The target was a DUF806 family protein from Leuconostoc. Its binding site combined helical residues near the N-terminus, a stretch of strand and loop, and an arginine near the C-terminus.

Target sequence: MTITMQARALLIKLAPWANEVYPNVIPEEVQAKTDDTIILVRPAFDSLNDYGSDQFNSITNTLSIQIFYATGNELDYDVVEARLYQDLINNGYQITEIKGRLTDLDTYQDYQTFTVTKNRTLKTLLPK

Starting sequence of the 64-residue minibinder: SKYEDEEEILSIEEAKELFRKLTGKEYDPRKAYTIFVEYKGRPAYAFFEVEDGNVYVTYFVKKQ

Computed backbone of the complex, before any changes:
């Protein structure tokens, strides 16, 4: 299971108020349904770090997470988002950027975008 | 969830062969892809992602 799919599995558990969690792309038939709350998790970029004298020792994976709230929902966005951030932190992620809630002008869905990172030691990925 | 998912782990060369068969295009292991496919006779989305030198292909198959 990839880092993206691991994050998806965790988000399904941490965000029971979301109807679906998708990696990379939201299916077309789901995009048309603005009455569901959807979380999208995408690989964003990676950074190399923890360099030794002749190679790096870890990689930081960055994922983009978007929450598309169902129109007409009764969620308290501040509460559900704060809890989600804390739960992600408790599971080894860092929250690096929270872009702020906006409203999509075409669908009238409110959405939030934020990024998370997780650092991985790469000792087992590079043969000696 | 409206989808059931199934995972297949491929080598880079196996993924190149599969991706060319499904899309007619060259697989770039540095990219994540989602393509619409047929999986075991059902419509599905196939998500391709590389980790640790392997290509993970996750099929999201719509529940009947």
């Amino acid at each position: 299971m990839t880092i993206t799919m691991q994050a998806r599995a965790l988000l399904i558990k941490l965000a029971p108020w979301a109807n679906e969690v998708y990696p990379n792309v939201i299916p077309e038939e789901v995009q048309a349904k603005t009455d569901d709350t959807i979380i999208l998790v995408r690989p964003a970029f990676d950074s190399l770090n923890d360099y030794g004298s002749d190679q790096f020792n870890s990689i930081t994976n960055t994922l983009s997470i978007q929450i598309f709230y169902a129109t007409g929902n009764e969620l308290d966005y501040d509460v559900v988002e704060a809890r989600l951030y804390q739960d992600l932190i408790n599971n080894g992620y860092q929250i690096t950027e929270i872009k702020g809630r906006l409203t999509d002008l075409d669908t009238y869905q409110d959405y939030q975008t934020f990024t998370v990172t997780k650092n991985r030691t790469l000792k087992t990925l590079l043969p000696k | 969830s409206k989808y059931e998912d199934e995972e297949e782990i491929l080598s880079i060369e196996e993924a190149k062969e599969l991706f060319r068969k499904l899309t007619g295009k060259e697989y770039d292991p540095r990219k994540a892809y989602t393509i619409f496919v047929e999986y075991k006779g059902r419509p599905a989305y196939a998500f391709f992602e590389v980790e640790d030198g392997n290509v993970y292909v996750t099929y999201f198959v719509k529940k009947q």

The binder presented a four-stranded sheet to this site. Strand 1 lay against target R8, Y22 and E29, and strand 2 met N24 and V25. Strands 3 and 4 covered the target's first few residues, along with R8, P23 and P27, and reached R120.

All structures and changes in binding described here came from computation, not experiment. Each mutant was made from, and compared with, the best design so far, called the template. Substitutions always refer to the binder.

## Mutant 1: E7->H

Binder E7, on strand 1, only grazed target M1. The E7->H mutant was predicted to bind worse and was set aside. Histidine made no lasting contact with the target. Glutamate may have suited the nearby N-terminal amino group, although so faint a contact explained little.

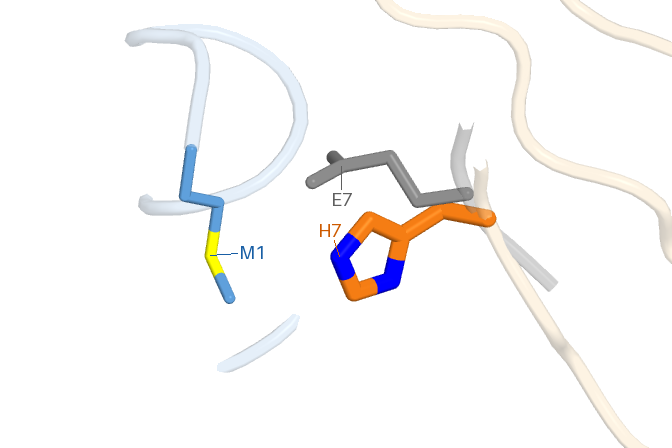
E7->H beside target M1, with the old side chain in gray, the new one in orange and the target in blue. The close-ups each come from a single predicted structure, whose polar contacts are dashed; a bond that most other predictions lack is treated as absent in the text.

## Mutant 2: E51->R

On strand 3, E51 rested against target T2, hydrogen-bonded to the backbone of I3 and formed a salt bridge with R120. With E51->R, the design ranked far worse and was dropped. No reliable complex emerged. Arginine probably repelled R120, and its side chain could not accept a hydrogen bond as glutamate's could.

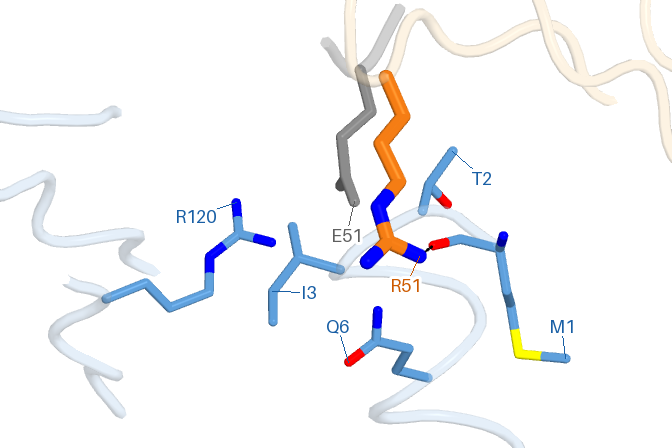
E51->R near target T2, I3 and R120.

## Mutant 3: T34->V

T34, on strand 2, hydrogen-bonded to target N24 and leaned against V25. T34->V came out far behind in the prediction and was discarded. The binder could no longer be placed with confidence. Valine has nearly the shape of threonine but lacks its hydroxyl, so the hydrogen bond was the likely loss.

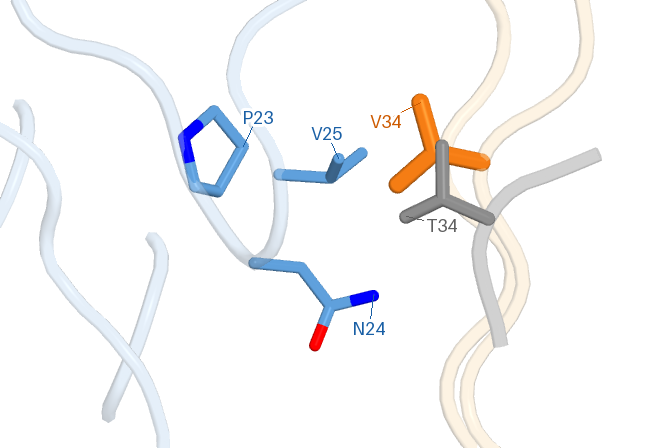
T34->V near target P23, N24 and V25.

## Mutant 4: K25->E and Y45->F

This mutant paired K25->E, in a loop with no persistent target contact, with Y45->F on strand 3, where tyrosine lay against target P27. Predicted affinity was higher, and the mutant became the template. F45 touched target Y22 as well as P27, binder T58 settled against M5, and E25 remained out of contact. Closer nonpolar packing or the change in overall charge could have been responsible.

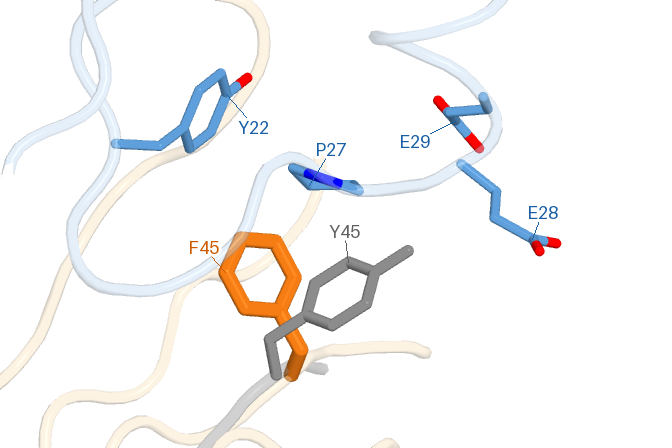
Y45->F near target Y22, P27 and E29.

## Mutant 5: Y33->F and F60->T

Y33->F altered a residue that merely brushed target N24, while F60->T replaced a strand 4 ring seated against M5, R8 and P23. The pair ranked far worse and was not kept. Its binding mode was uncertain. A short, polar threonine plausibly left that patch uncovered, though Y33->F may have contributed.

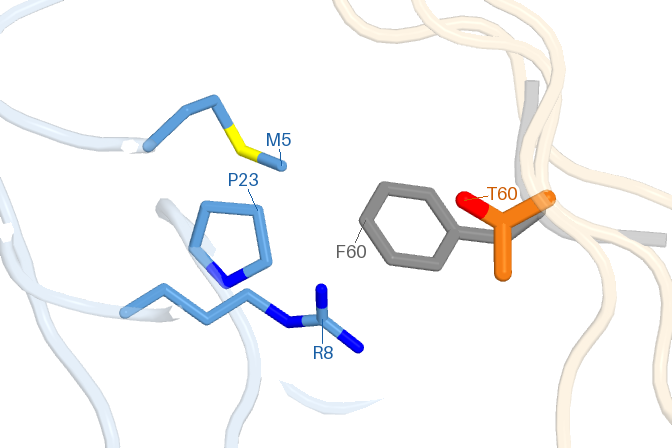
F60->T, overlaid on the template's pose, near target M5, R8 and P23.

## Mutant 6: T58->D

T58, on strand 4, was in contact with target M5. T58->D left predicted affinity about level, and the template stood. Aspartate still touched M5, suggesting that this position could accommodate a small side chain even when it was charged.

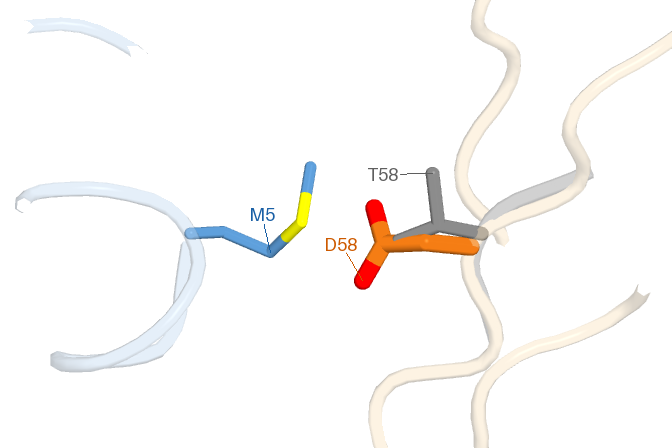
T58->D beside target M5.

## Mutant 7: S1->M

The binder's first residue, S1, made only glancing contact with target N19 and E20. S1->M ranked about the same and was not adopted. Methionine skimmed the same residues, apparently finding nowhere to bury its longer side chain.

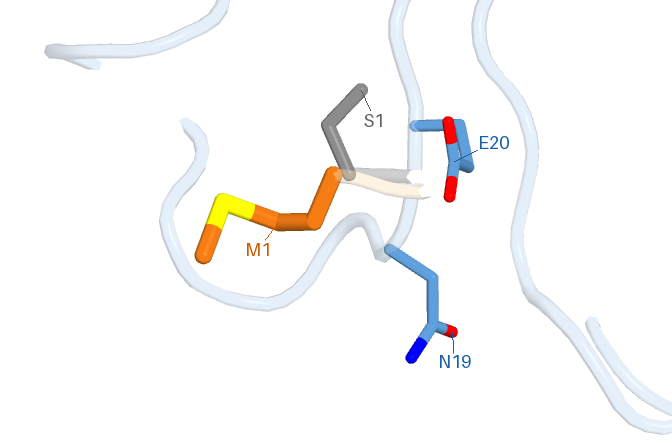
S1->M near target N19 and E20.

## Mutant 8: D5->Q and Y33->V

D5->Q removed a strand 1 charge that paired with target R8, and Y33->V shortened the residue at the fringe of N24. The prediction hardly moved, so the template was retained. Q5 lightly touched M5 and R8, and V33 stayed marginal. Binder A32 gained contact with target P43, while T58 lost M5. The salt bridge seemed dispensable, unless the other changes compensated for it.

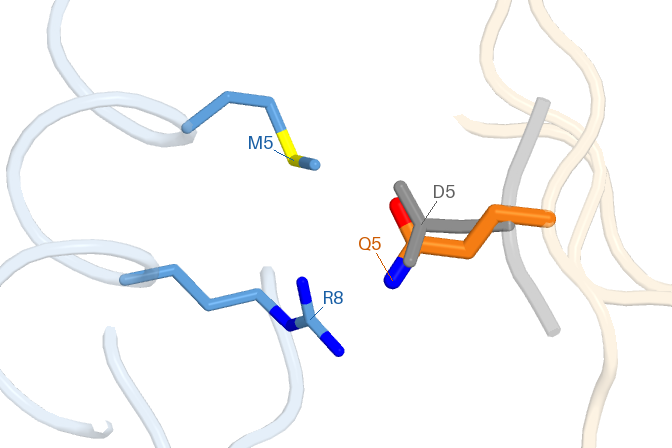
D5->Q near target M5 and R8.

## Mutant 9: E7->I and F47->Y

E7->I changed a residue on the edge of target M1 and T2. It came with F47->Y on strand 3, where the ring nestled among T4, M5, P23 and N24. This mutant was predicted to bind much worse and was rejected. No dependable pose was found. An added hydroxyl may have crowded the snug site around F47, but E7->I could also have cost something, as E7->H had.

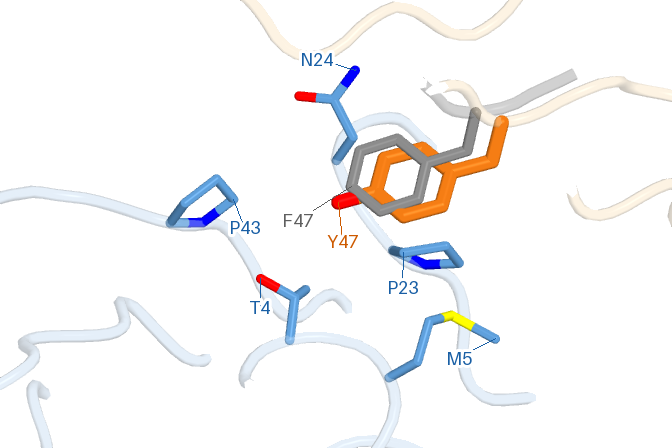
F47->Y among target T4, M5, P23 and N24.

## Mutant 10: D52->V and F60->W

Loop residue D52 formed a salt bridge with target R120, and F60 covered M5, R8 and P23. Together, D52->V and F60->W fell far behind in the prediction, and neither was kept. The model could not settle on a complex. The lost charge pair, the bulk of tryptophan, or both could have been the cause.

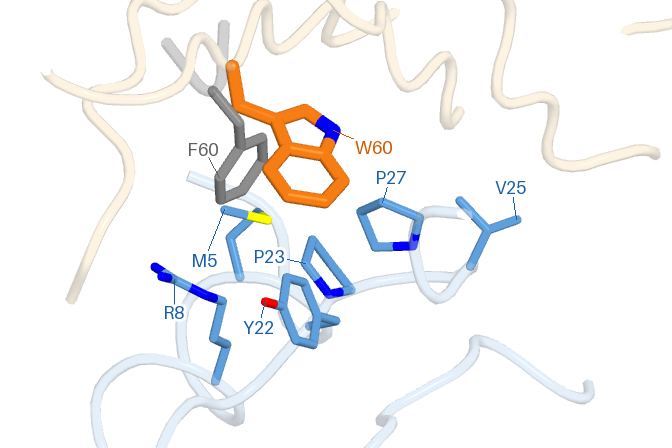
F60->W near target M5, R8, Y22 and P23.

## Mutant 11: E51->Q

E51->Q exchanged an acid for an amide at the position touching target T2, the I3 backbone and R120. The mutant ranked better and took over as the template. Glutamine preserved the T2 contact and the backbone hydrogen bond, and lay against R120 without a salt bridge. Set beside E51->R, this suggested that shape and hydrogen bonding mattered more than negative charge. A neutral amide may also be cheaper to withdraw from water.

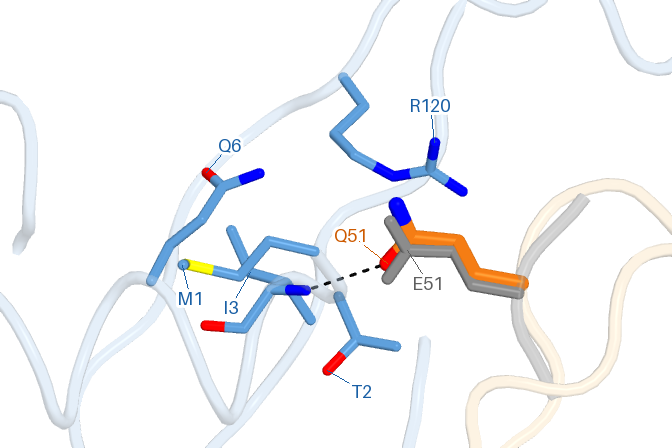
E51->Q near target T2, I3 and R120.

## Mutant 12: Q51->M and Y56->L

Q51->M replaced the amide bonded to the target's I3 backbone, and Y56->L replaced a strand 4 ring resting on M1 and T2. Predicted affinity was far lower, and the template was unchanged. The mutant gave no trustworthy pose. Methionine is a poor hydrogen-bond partner and leucine offers less surface than tyrosine, so either could have loosened the hold on the target's N-terminus.

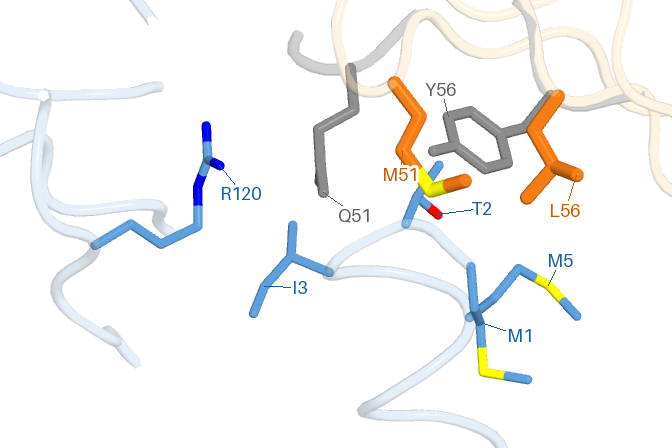
Q51->M and Y56->L, overlaid on the template's pose, near target M1, T2, I3 and R120.

## Mutant 13: F60->R

F60->R was the sole substitution here, at the ring facing target M5, R8 and P23. It ranked far worse and was abandoned. The binder's placement became unreliable, probably because a positive charge had been put beside R8 and over a largely nonpolar patch.

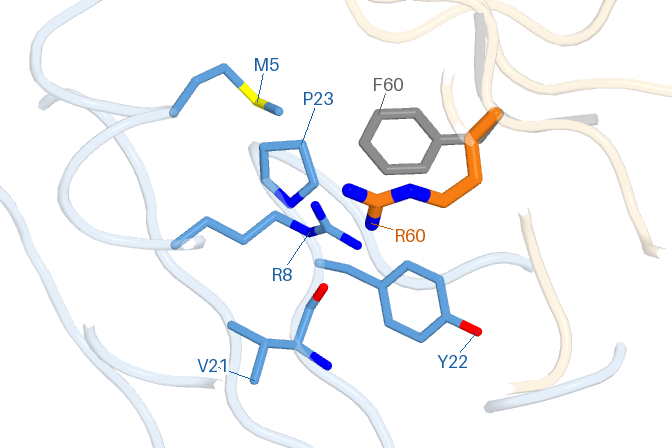
F60->R, overlaid on the template's pose, near target M5, R8 and P23.

## Mutant 14: D5->E and K62->E

Binder D5 and K62 formed salt bridges with target R8 and E29, respectively. D5->E with K62->E came out roughly even in the prediction and was not carried forward. E5 maintained the bridge to R8, but E62 brought a like charge close to E29, and binder K2 lost its bridge to D36. These charge pairs, probably exposed to water, appeared to contribute little.

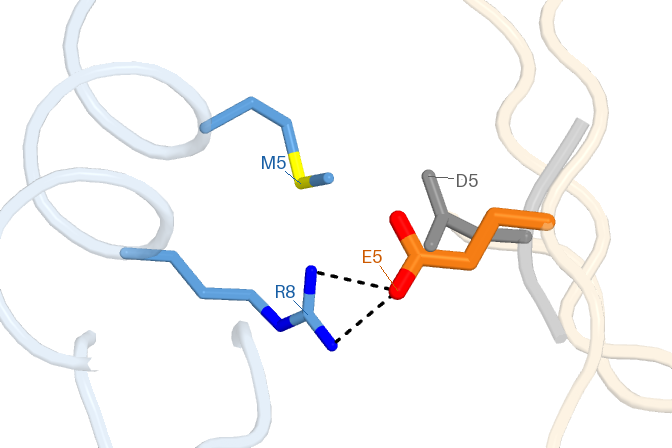
D5->E near target M5 and R8.

## Mutant 15: D52->Y and F60->Y

D52->Y removed the acid paired with target R120, while F60->Y added a hydroxyl to the ring over M5, R8 and P23. The design was predicted to bind far worse and was dropped. No convincing complex resulted. The hydroxyl may have fitted poorly, but as in mutant 10, its effect could not be separated from the loss of D52.

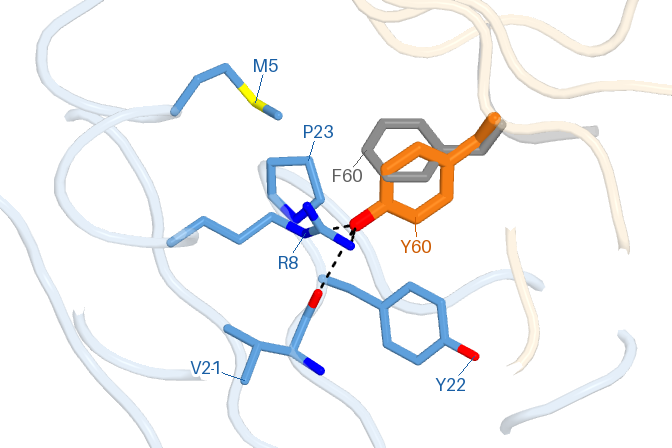
F60->Y near target M5, R8, Y22 and P23.

## Mutant 16: F60->M

F60->M put a sulfur-containing chain in place of the ring that contacted target M5, R8 and P23. It came out ahead in the prediction and became the template. M60 lay against R8, Y22 and P23, giving up M5. Binder S1 now touched target I12, and Y3 hydrogen-bonded to Y22. Methionine, nonpolar like phenylalanine but more flexible, may have followed the surface more closely and let the binder's N-terminus settle.

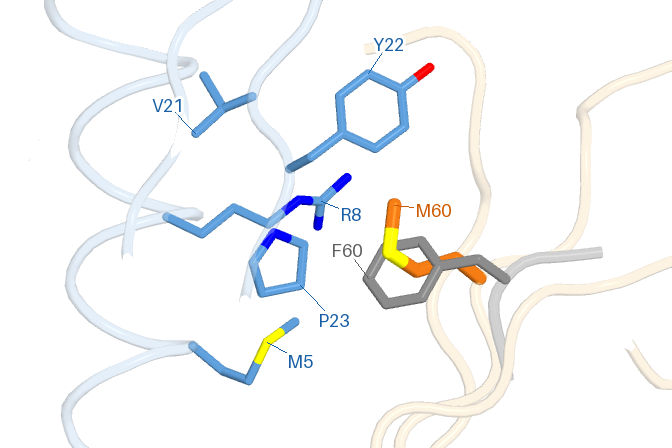
F60->M near target M5, R8, Y22 and P23.

## Mutant 17: F45->I and Y56->L

F45->I and Y56->L replaced the rings lying on target P27 and on M1 and T2, respectively. The combination ranked far worse and was discarded. Its pose was left in doubt. Branched aliphatic side chains may have covered these surfaces less well than flat rings. Y56->L had now appeared in two large predicted losses, though never alone.

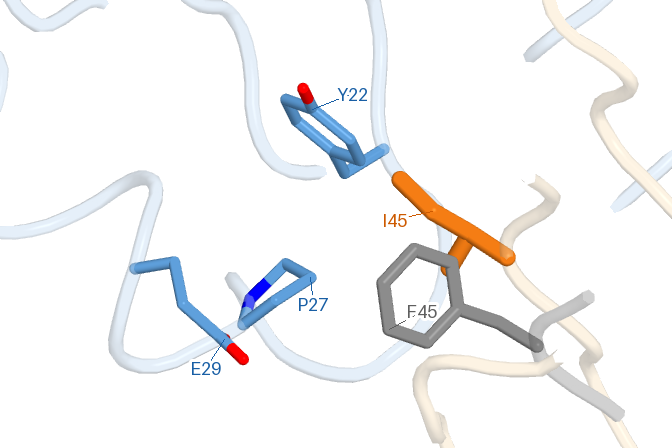
F45->I near target Y22, P27 and E29.

## Mutant 18: F45->Y and T58->S

F45->Y restored the original tyrosine over target P27, and T58->S removed a methyl group beside M5. This mutant was predicted to bind better and was adopted as the template. Y45 kept the P27 contact and hydrogen-bonded to E29, while S58 still touched M5. The new bond may have helped, but serine's share was unknown. Since mutant 4 had advanced with the opposite exchange at position 45, neither ring was clearly superior.

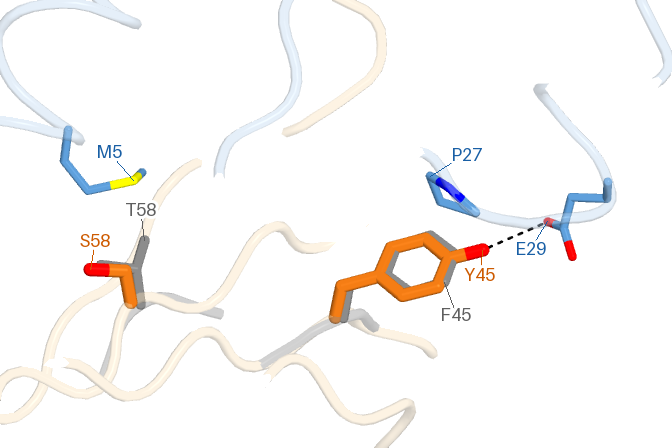
F45->Y and T58->S near target M5, P27 and E29.

## Mutant 19: Y3->F

Y3, on strand 1, lay against target E20 and Y22 and hydrogen-bonded to the latter. Y3->F ranked about level, leaving the template in place. Phenylalanine lost the hydrogen bond but retained the packing, which implied that the hydroxyl added little.

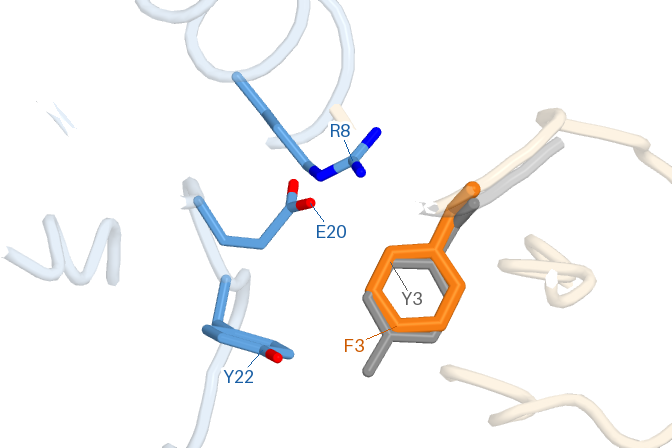
Y3->F near target R8, E20 and Y22.

## What the target wanted from a binder

Mutant 18 was the best design overall. It differed from the start by K25->E, E51->Q, T58->S and F60->M, ranked far better, and had a confidently predicted interface.

Final sequence: SKYEDEEEILSIEEAKELFRKLTGEEYDPRKAYTIFVEYKGRPAYAFFEVQDGNVYVSYMVKKQ

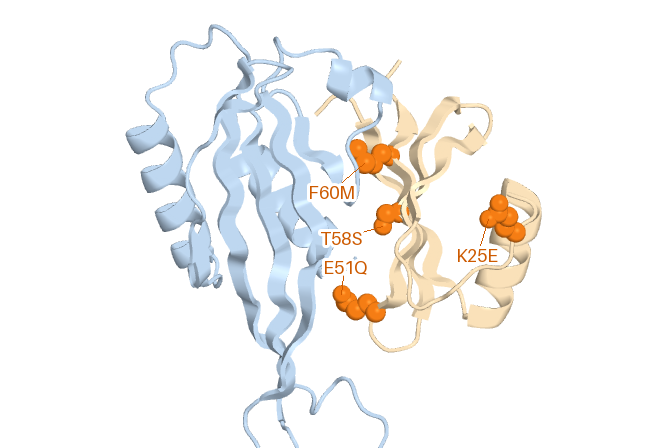
The final complex, with the target in pale blue, the binder in pale orange and side chains that differ from the start as orange spheres.

The clearest preferences came from single substitutions. The predictions favored a flexible, nonpolar methionine at binder position 60, against target R8, Y22 and P23. They favored glutamine at 51, hydrogen-bonded to the I3 backbone, and threonine at 34, offering its hydroxyl to N24. Glutamate was preferred to histidine at 7, and in the final model it hydrogen-bonded to the M1 backbone.

Paired substitutions gave weaker support for an aromatic ring at binder position 45 over target P27, phenylalanine at 47 among T4, M5, P23 and N24, tyrosine at 56 over M1 and T2, and aspartate at 52 beside R120. Position 58 accepted several small side chains, and positions 1, 3, 5 and 62 tolerated the changes tried.

Above all, the predictions argued against arginine at binder positions 51 and 60, each of which faced a target arginine, and against removing the hydroxyl at 34. They favored close nonpolar packing and well-placed hydrogen bonds over charge pairs at the rim.